Biochemist: How does the starting minibinder sit on its target, a glyoxalase/bleomycin resistance protein/dioxygenase from Bacillales?

The target sequence is: MGKIKGSSIILLVKDIIQSSEFYRDLLGFDYEEIGLDEMKHVHVSRDQLTFILHPASKSADVRPLSSLQGGPQWDAFAYSDTIDLLFNEFKAKDVEIVYGLYLDPHWNEFAIRDRDGYVIAFGGKASN

The starting design is: GKKITFIEQVGADSVMIIMGGNMIAVVLDEKENKVRAYARDLNDKKAEKPKPVEVDKKLADELIEQFRKVIESGKVSEEAAELLEKMIKVLQ

Structure prediction before any mutation:
């Protein structure tokens, strides 16, 4: 039986340099530039979360699903065993918090909005 | 009945599921021998926190049935299947 070894989600972004810097400097991701000068793609990753940032031809083409009428509440949902630490890290960097922090002994959750309007939720355990 | 249309192991003791229009974090509390649930209605688009829900007999029976189907499908990892088996035992 065939196997799939992984996936990466592609996000259209308005300004690939500024979006890459946002993920690196505010969210603590590593990044790697991929491709040729005229068509750059940037892989941003932290732990097991990876996004491929692709520059939009027009800013108006960047339409996060969470921003659409009838769309989902999030564009991505990430998981962690240290939700409280991530929340404090992002808040200290003045990252926009969409909701949270919801803190409970068994499930903790918050969401952020990135530079392009994508909403990323983080859920799981708090550090204890 | 309600069917799981999405399931992913999100921690050593936790799965995230979509069932009956709800997104539910299902957490095994081995210490207290309980399965806990935190649900959000996907039709309510407000950016609100999930809410704990009581795992009553009806929900427990639905979870048992659907987890067994997921395990039998073979479409989850061995680790996820083992977690689901533990949850079933607690829910019974």
């Amino acid at each position: 039986m065939g196997k799939i070894k992984g996936s990466s989600i592609i996000l259209l972004v308005k300004d690939i340099i500024q979006s890459s810097e946002f993920y690196r400097d505010l969210l603590g991701f590593d990044y790697e530039e991929i491709g040729l000068d005229e068509m750059k793609h940037v892989h941003v990753s932290r732990d097991q979360l990876t996004f491929i940032l692709h520059p939009a031809s027009k800013s108006a083409d960047v339409r996060p699903l969470s921003s659409l009428q009838g769309g989902p509440q999030w564009d991505a949902f990430a998981y962690s065993d240290t939700i409280d630490l991530l929340f404090n890290e992002f808040k200290a960097k003045d990252v926009e918090i969409v909701y949270g922090l919801y803190l409970d002994p068994h499930w903790n959750e918050f969401a952020i909005r990135d530079r392009d309007g994508y909403v990323i939720a983080f859920g799981g355990k708090a550090s204890n | 009945g309600k069917k799981i249309t999405f399931i992913e192991q999100v921690g050593a003791d936790s799965v995230m599921i979509i069932m009956g229009g709800n997104m539910i974090a299902v957490v095994l509390d081995e210490k207290e021998n309980k399965v806990r649930a935190y649900a959000r209605d996907l039709n309510d688009k407000k950016a609100e926190k999930p809410k704990p829900v009581e795992v009553d007999k009806k929900l427990a029976d639905e979870l048992i049935e659907q987890f067994r189907k997921v395990i039998e499908s073979g479409k989850v990892s061995e680790e996820a299947a083992e977690l689901l088996e533990k949850m079933i035992k607690v829910l019974q």

Structural biologist: The binder lays its strands across the target's aromatic W74, F77, Y79, H106 and W107. The loop after binder strand 4 runs past target Q73 and Y102, while binder D13 and R40 form salt bridges with target K125 and E109, respectively. All structures and binding outcomes here are computer predictions, not measurements.

Biochemist: What happens in the first round, with R36Y and Y38F in strand 4?

Structural biologist: The modelled interface improves greatly, and this becomes the working design. Y36 still lies against target H106 but lacks arginine's hydrogen bond to it. F38 stays against target D104, H106 and W107, giving up the hydroxyl that bonds to D104. This patch may prefer ring packing to polar groups that must shed water, though the round cannot separate the two changes.

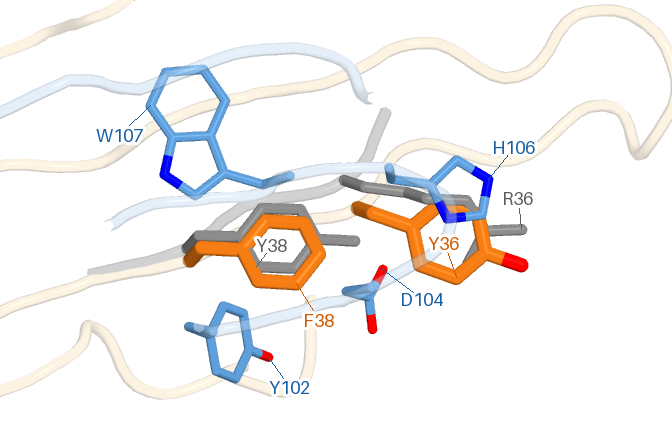
R36Y and Y38F near target Y102, D104, H106 and W107, with old side chains gray, new ones orange and target residues blue. These views use one predicted model apiece and draw its polar contacts as dashes; some don't hold up in repeat predictions, and the text doesn't count them.

Biochemist: What about K49P, in the loop after that strand?

Structural biologist: It is a large predicted loss. Proline keeps lysine's contact with target Y102 and adds E109, but binder M16 and M23 come away from target F77, and M23 also leaves target W74. Restricting the backbone here may disturb how the strands sit.

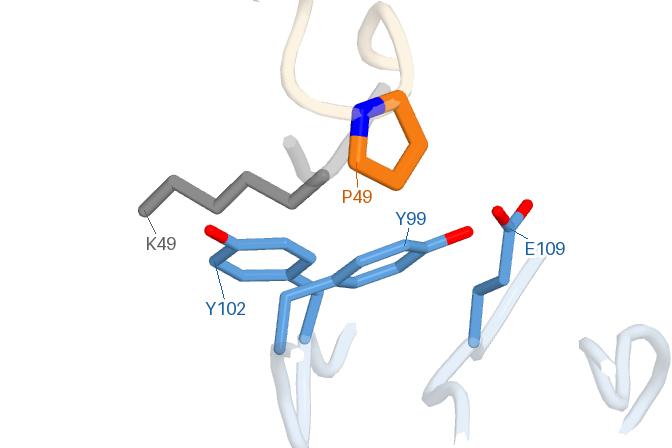
K49P beside target Y99, Y102 and E109.

Biochemist: And D13Y, in the loop after strand 1?

Structural biologist: That ranks lower. In the working design, aspartate only grazes target K125, and tyrosine finds no lasting partner. Even a loose attraction between opposite charges may be worth keeping.

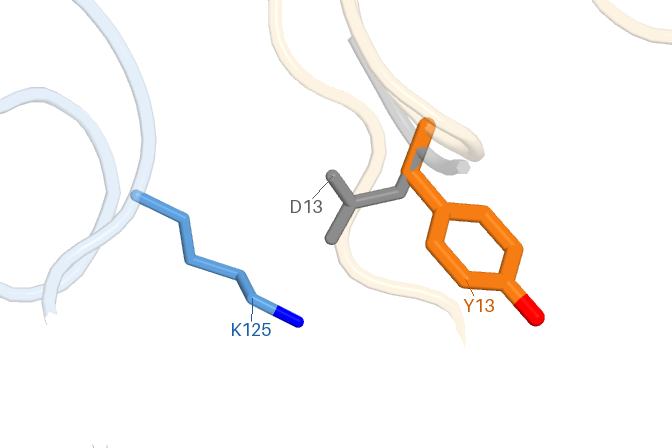
D13Y with target K125.

Biochemist: How does M16V in strand 2 fare together with K49R?

Structural biologist: The pair is expected to reduce affinity. Methionine touches target F77 and W107, whereas the shorter, branched valine touches Y79 and W107. R49 rests on target Y102 just as lysine does. Reduced coverage of F77 is a plausible cause, but neither change is tested alone.

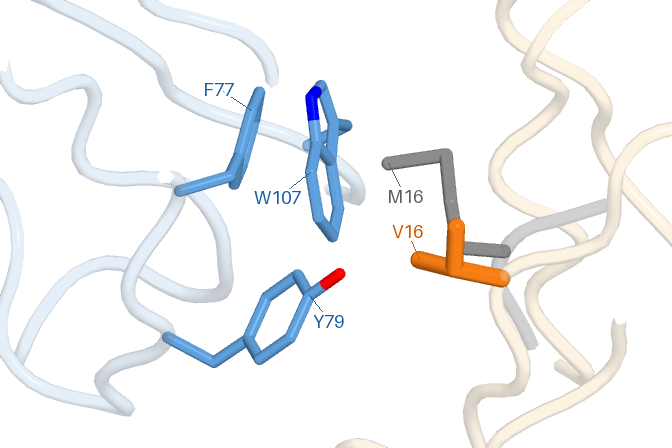
M16V among target F77, Y79 and W107.

Biochemist: Suppose R40V in strand 4 comes with E48P in the loop?

Structural biologist: The modelled interface deteriorates. R40 lies against target W74 and pairs with E109, and valine trades both for contact with target W107. P48 settles on target Y99, which glutamate only skims, while binder D44 loses its backbone hydrogen bond to target Q73. The missing salt bridge, the stiffer loop or both could be responsible.

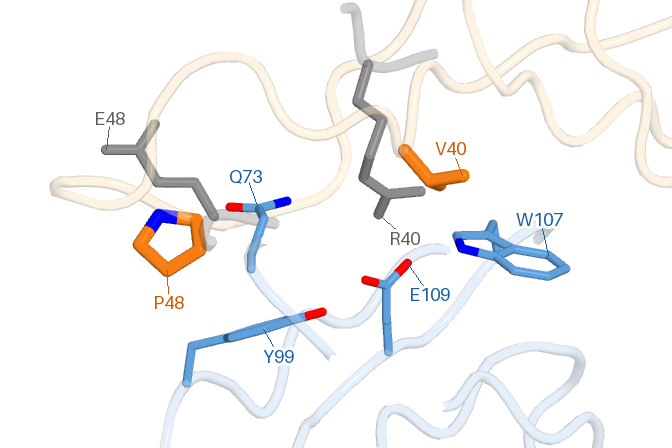
R40V and E48P near target Q73, Y99, W107 and E109, with the old binder laid onto the new pose.

Biochemist: What comes of M23F in strand 3 with P52I in the loop?

Structural biologist: They rank far lower. Methionine spans target W74 and F77, but phenylalanine keeps only W74, and binder L42 loses its own contact with that ring. Position 52 stays at the fringe, with isoleucine just brushing target Y102 and D104. A rigid ring may fit position 23 less well than a flexible chain, although P52I could contribute.

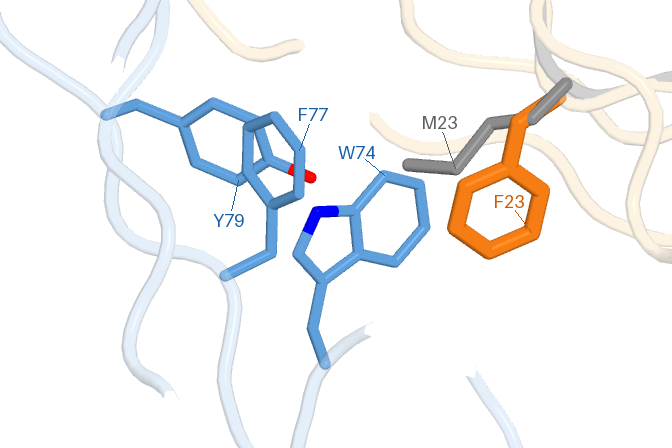
M23F with target W74, F77 and Y79.

Biochemist: What does Y36T do in strand 4?

Structural biologist: It is expected to hurt badly. Tyrosine leans on target H106, and a small threonine would presumably cover less of it. This variant cannot be placed reliably on the target, however, so there are no new contacts to interpret.

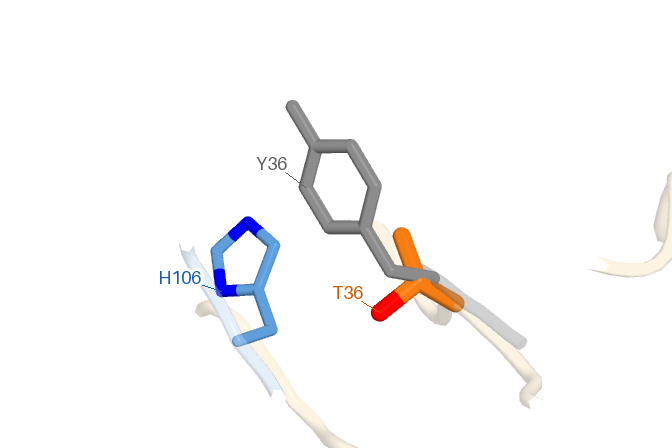
Y36T and target H106.

Biochemist: And R40Y, on its own?

Structural biologist: The predicted loss is large. Tyrosine touches target W74, F77 and E109, but offers E109 a neutral hydrogen bond in place of arginine's salt bridge. The backbone bond from binder D44 to target Q73 also disappears. Both valine and tyrosine remove the positive charge, which suggests that it matters here.

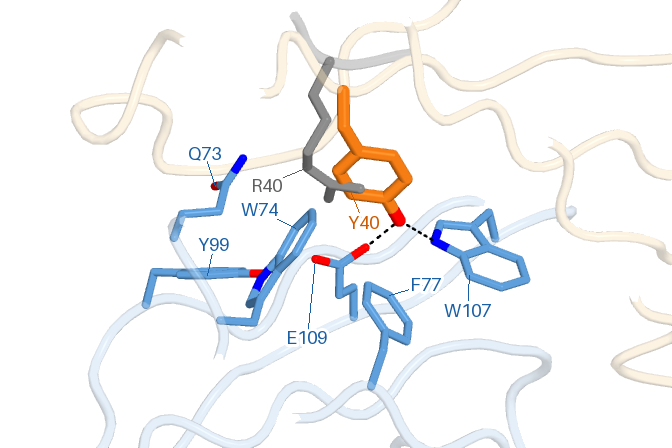
R40Y amid target Q73, W74, F77, Y99, W107 and E109.

Biochemist: How about two loop changes, A47F and P50Y?

Structural biologist: The modelled interface deteriorates sharply. Alanine hardly reaches target Q73, whereas F47 bonds to it through the backbone and also meets W74 and Y99. Proline sits on target Y102 and E109, while Y50 leaves Y102 and extends to F77 and W107. Binder V10, M16 and M23 each lose an aromatic partner, so the new rings may compete with the strands for the same surface.

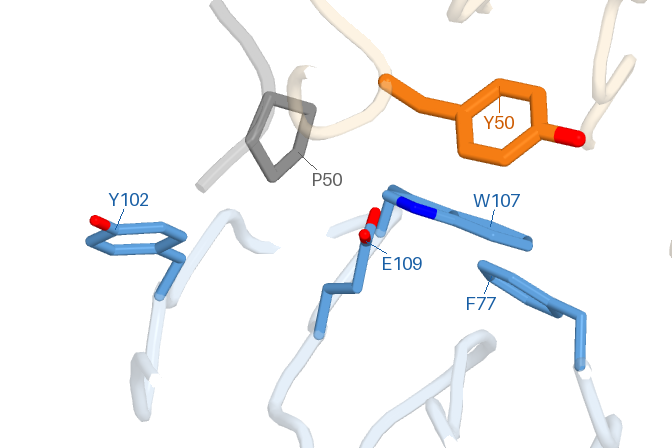
P50Y beside target F77, Y102, W107 and E109.

Biochemist: What about V10L in strand 1, along with D13E?

Structural biologist: Together they are expected to reduce affinity substantially. Leucine touches target Y79 and W107 as valine does, and glutamate turns a glancing contact with target K125 into a salt bridge. The contacts do not explain this result.

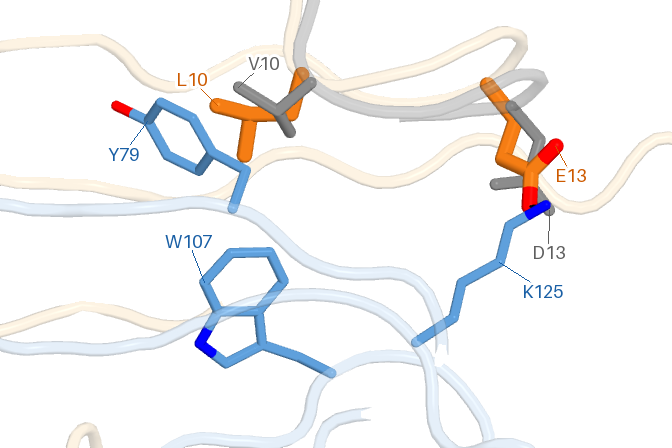
V10L and D13E near target Y79, W107 and K125.

Biochemist: Where does the loop change P52K rank?

Structural biologist: It ranks higher and is carried into the working design. Proline scarcely meets target Y102, while lysine lies against target D104 and forms a salt bridge with it. A long, positive side chain seems to suit this acidic edge. The loop also adjusts, with binder E48 and K49 settling on target Y99 and K49 leaving Y102, so charge may be only part of the reason.

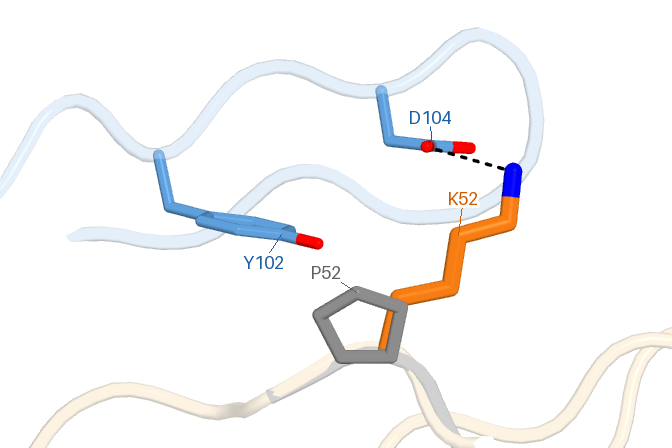
P52K with target Y102 and D104.

Biochemist: From there, what do M16Y and the loop change L42F do?

Structural biologist: They bring a large predicted loss. Y16 keeps methionine's target partners F77 and W107, adds W74 and hydrogen bonds to E109. F42 leaves target W74 for P72 and a backbone bond to Q73. Meanwhile, binder V10, M23 and V27 lose target W107, F77 and H106, respectively. The added bulk may unseat neighboring side chains.

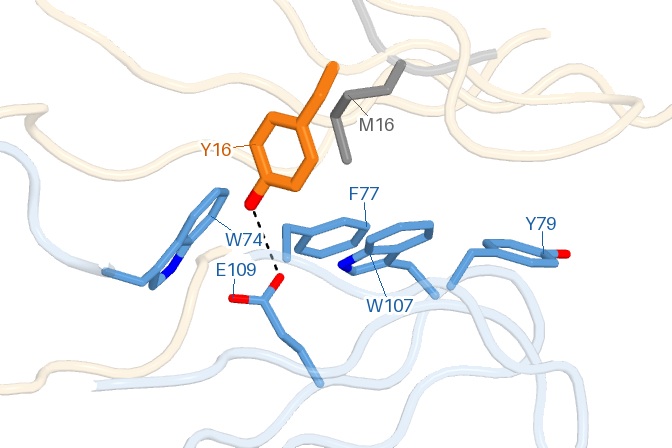
M16Y among target W74, F77, Y79, W107 and E109.

Biochemist: And E48W in the loop?

Structural biologist: That is expected to hurt. Tryptophan preserves glutamate's packing and backbone hydrogen bond with target Y99, and also reaches V98. Nothing in those contacts clearly accounts for the decline.

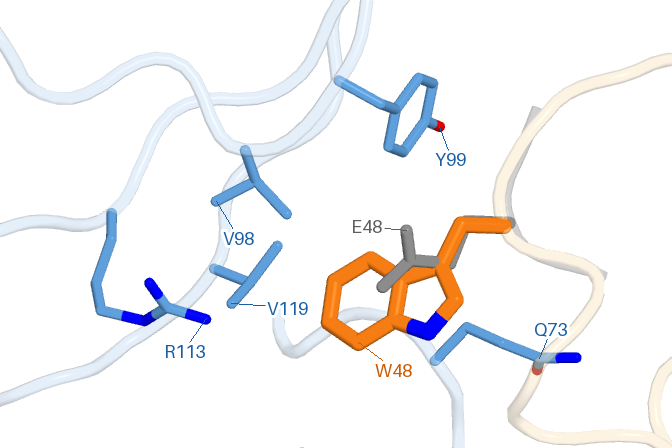
E48W near target Q73, V98, Y99, R113 and V119.

Biochemist: How does P50F fare alone?

Structural biologist: It ranks far lower. Phenylalanine exchanges proline's packing on target Y102 and E109 for W74, F77 and W107, with a backbone bond to E109. Binder V10 loses W107, and binder M16 and M23 both lose F77. As with tyrosine here, the ring appears to intrude where the strands sit, and losing proline's rigidity may add to the cost.

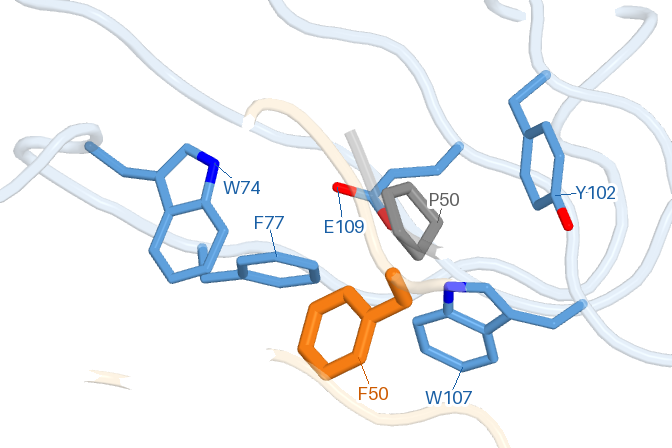
P50F beside target W74, F77, Y102, W107 and E109.

Biochemist: What does Y36T do now that the binder carries K52?

Structural biologist: It is a predicted loss again. This time there is an interpretable pose, with threonine touching target H106 as tyrosine does. Simply reaching the histidine seems insufficient, and a broad ring probably covers it better.

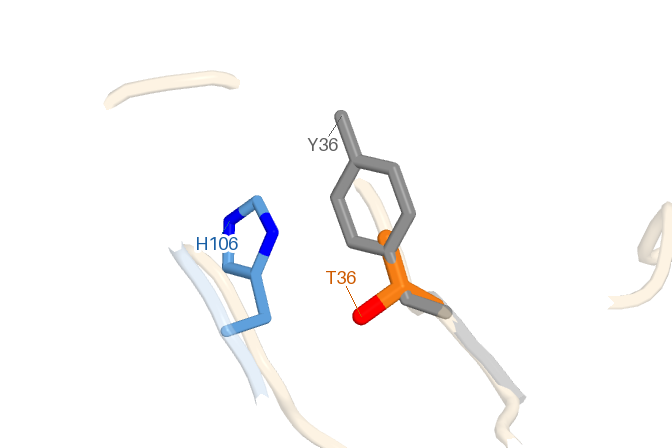
Y36T next to target H106.

Biochemist: What about reversing a loop charge with E48R?

Structural biologist: The ranking is essentially unchanged, so the working design keeps E48. Arginine still touches target Y99 but loses the backbone bond there, instead bonding to the backbone of target Q73 and touching Q73 and V98. It also approaches the positive target R113, so repulsion may offset the new contacts.

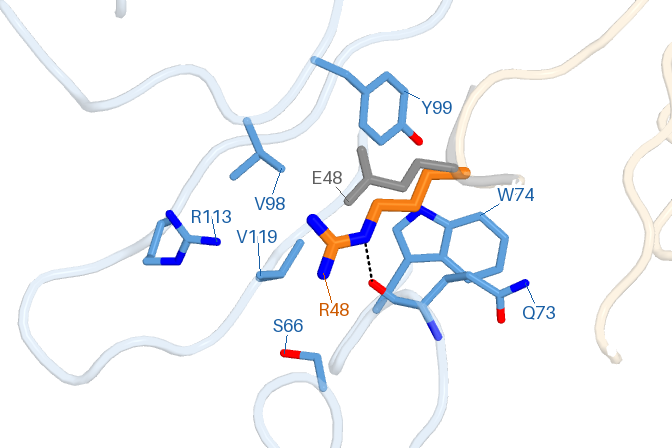
E48R amid target S66, Q73, W74, V98, Y99, R113 and V119.

Biochemist: And F38Y, in strand 4?

Structural biologist: The modelled interface deteriorates greatly. Either ring sits among target Y102, D104, H106 and W107. Tyrosine adds a hydrogen bond to D104, but binder K52 stops packing against that residue, and binder D41 loses its backbone bond to target Q73. Accommodating the hydroxyl may cost more than its bond returns. This isolates a preference for phenylalanine, at least with Y36 and K52 present.

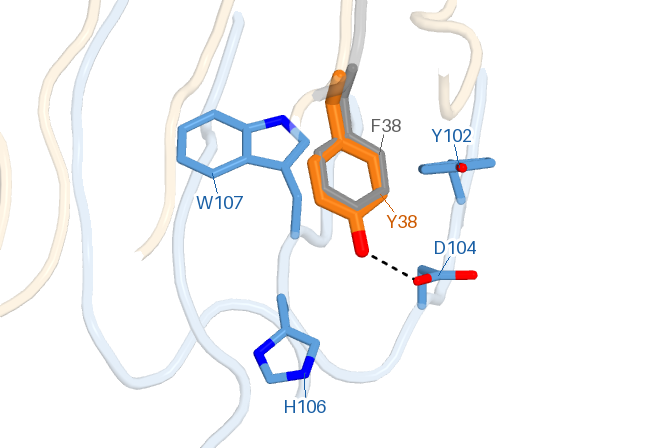
F38Y with target Y102, D104, H106 and W107.

Biochemist: Which design ranks highest overall?

Structural biologist: The one carrying R36Y, Y38F and P52K, which ranks far above the start and has a confidently predicted interface.

Its sequence is: GKKITFIEQVGADSVMIIMGGNMIAVVLDEKENKVYAFARDLNDKKAEKPKKVEVDKKLADELIEQFRKVIESGKVSEEAAELLEKMIKVLQ

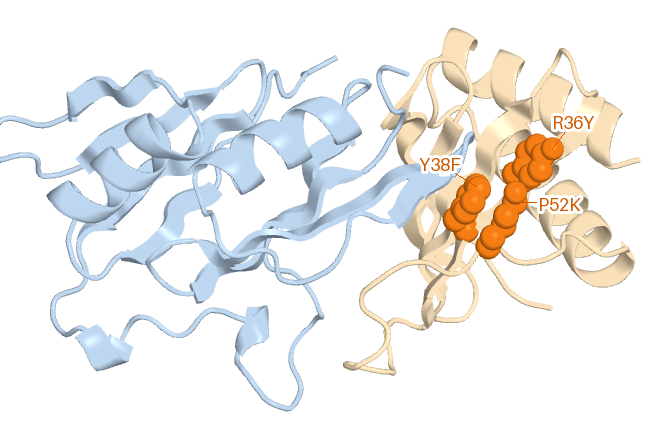
The whole final complex, with the target pale blue, the binder pale orange and side chains that differ from the start as orange spheres.

Biochemist: So what does this target want from a binder?

Structural biologist: The predictions favor a nonpolar strand face over the target's aromatic residues. On the binder, that means phenylalanine at 38, tyrosine at 36 against target H106, and aliphatic side chains such as V10, M16 and M23 across target W74, F77, Y79 and W107, although the evidence for those three comes from paired changes. Around that face, they favor complementary charges: binder R40 for target E109, binder K52 for target D104, and binder D13 for target K125. In the loop, proline is preferred at 50, while 48 accepts glutamate or arginine.

They disfavor a hydroxyl on the ring at 38, threonine at 36, proline at 49, and aromatic replacements at 13, 40, 48 or 50. Above all, they caution against adding contacts at the expense of the strands' existing packing.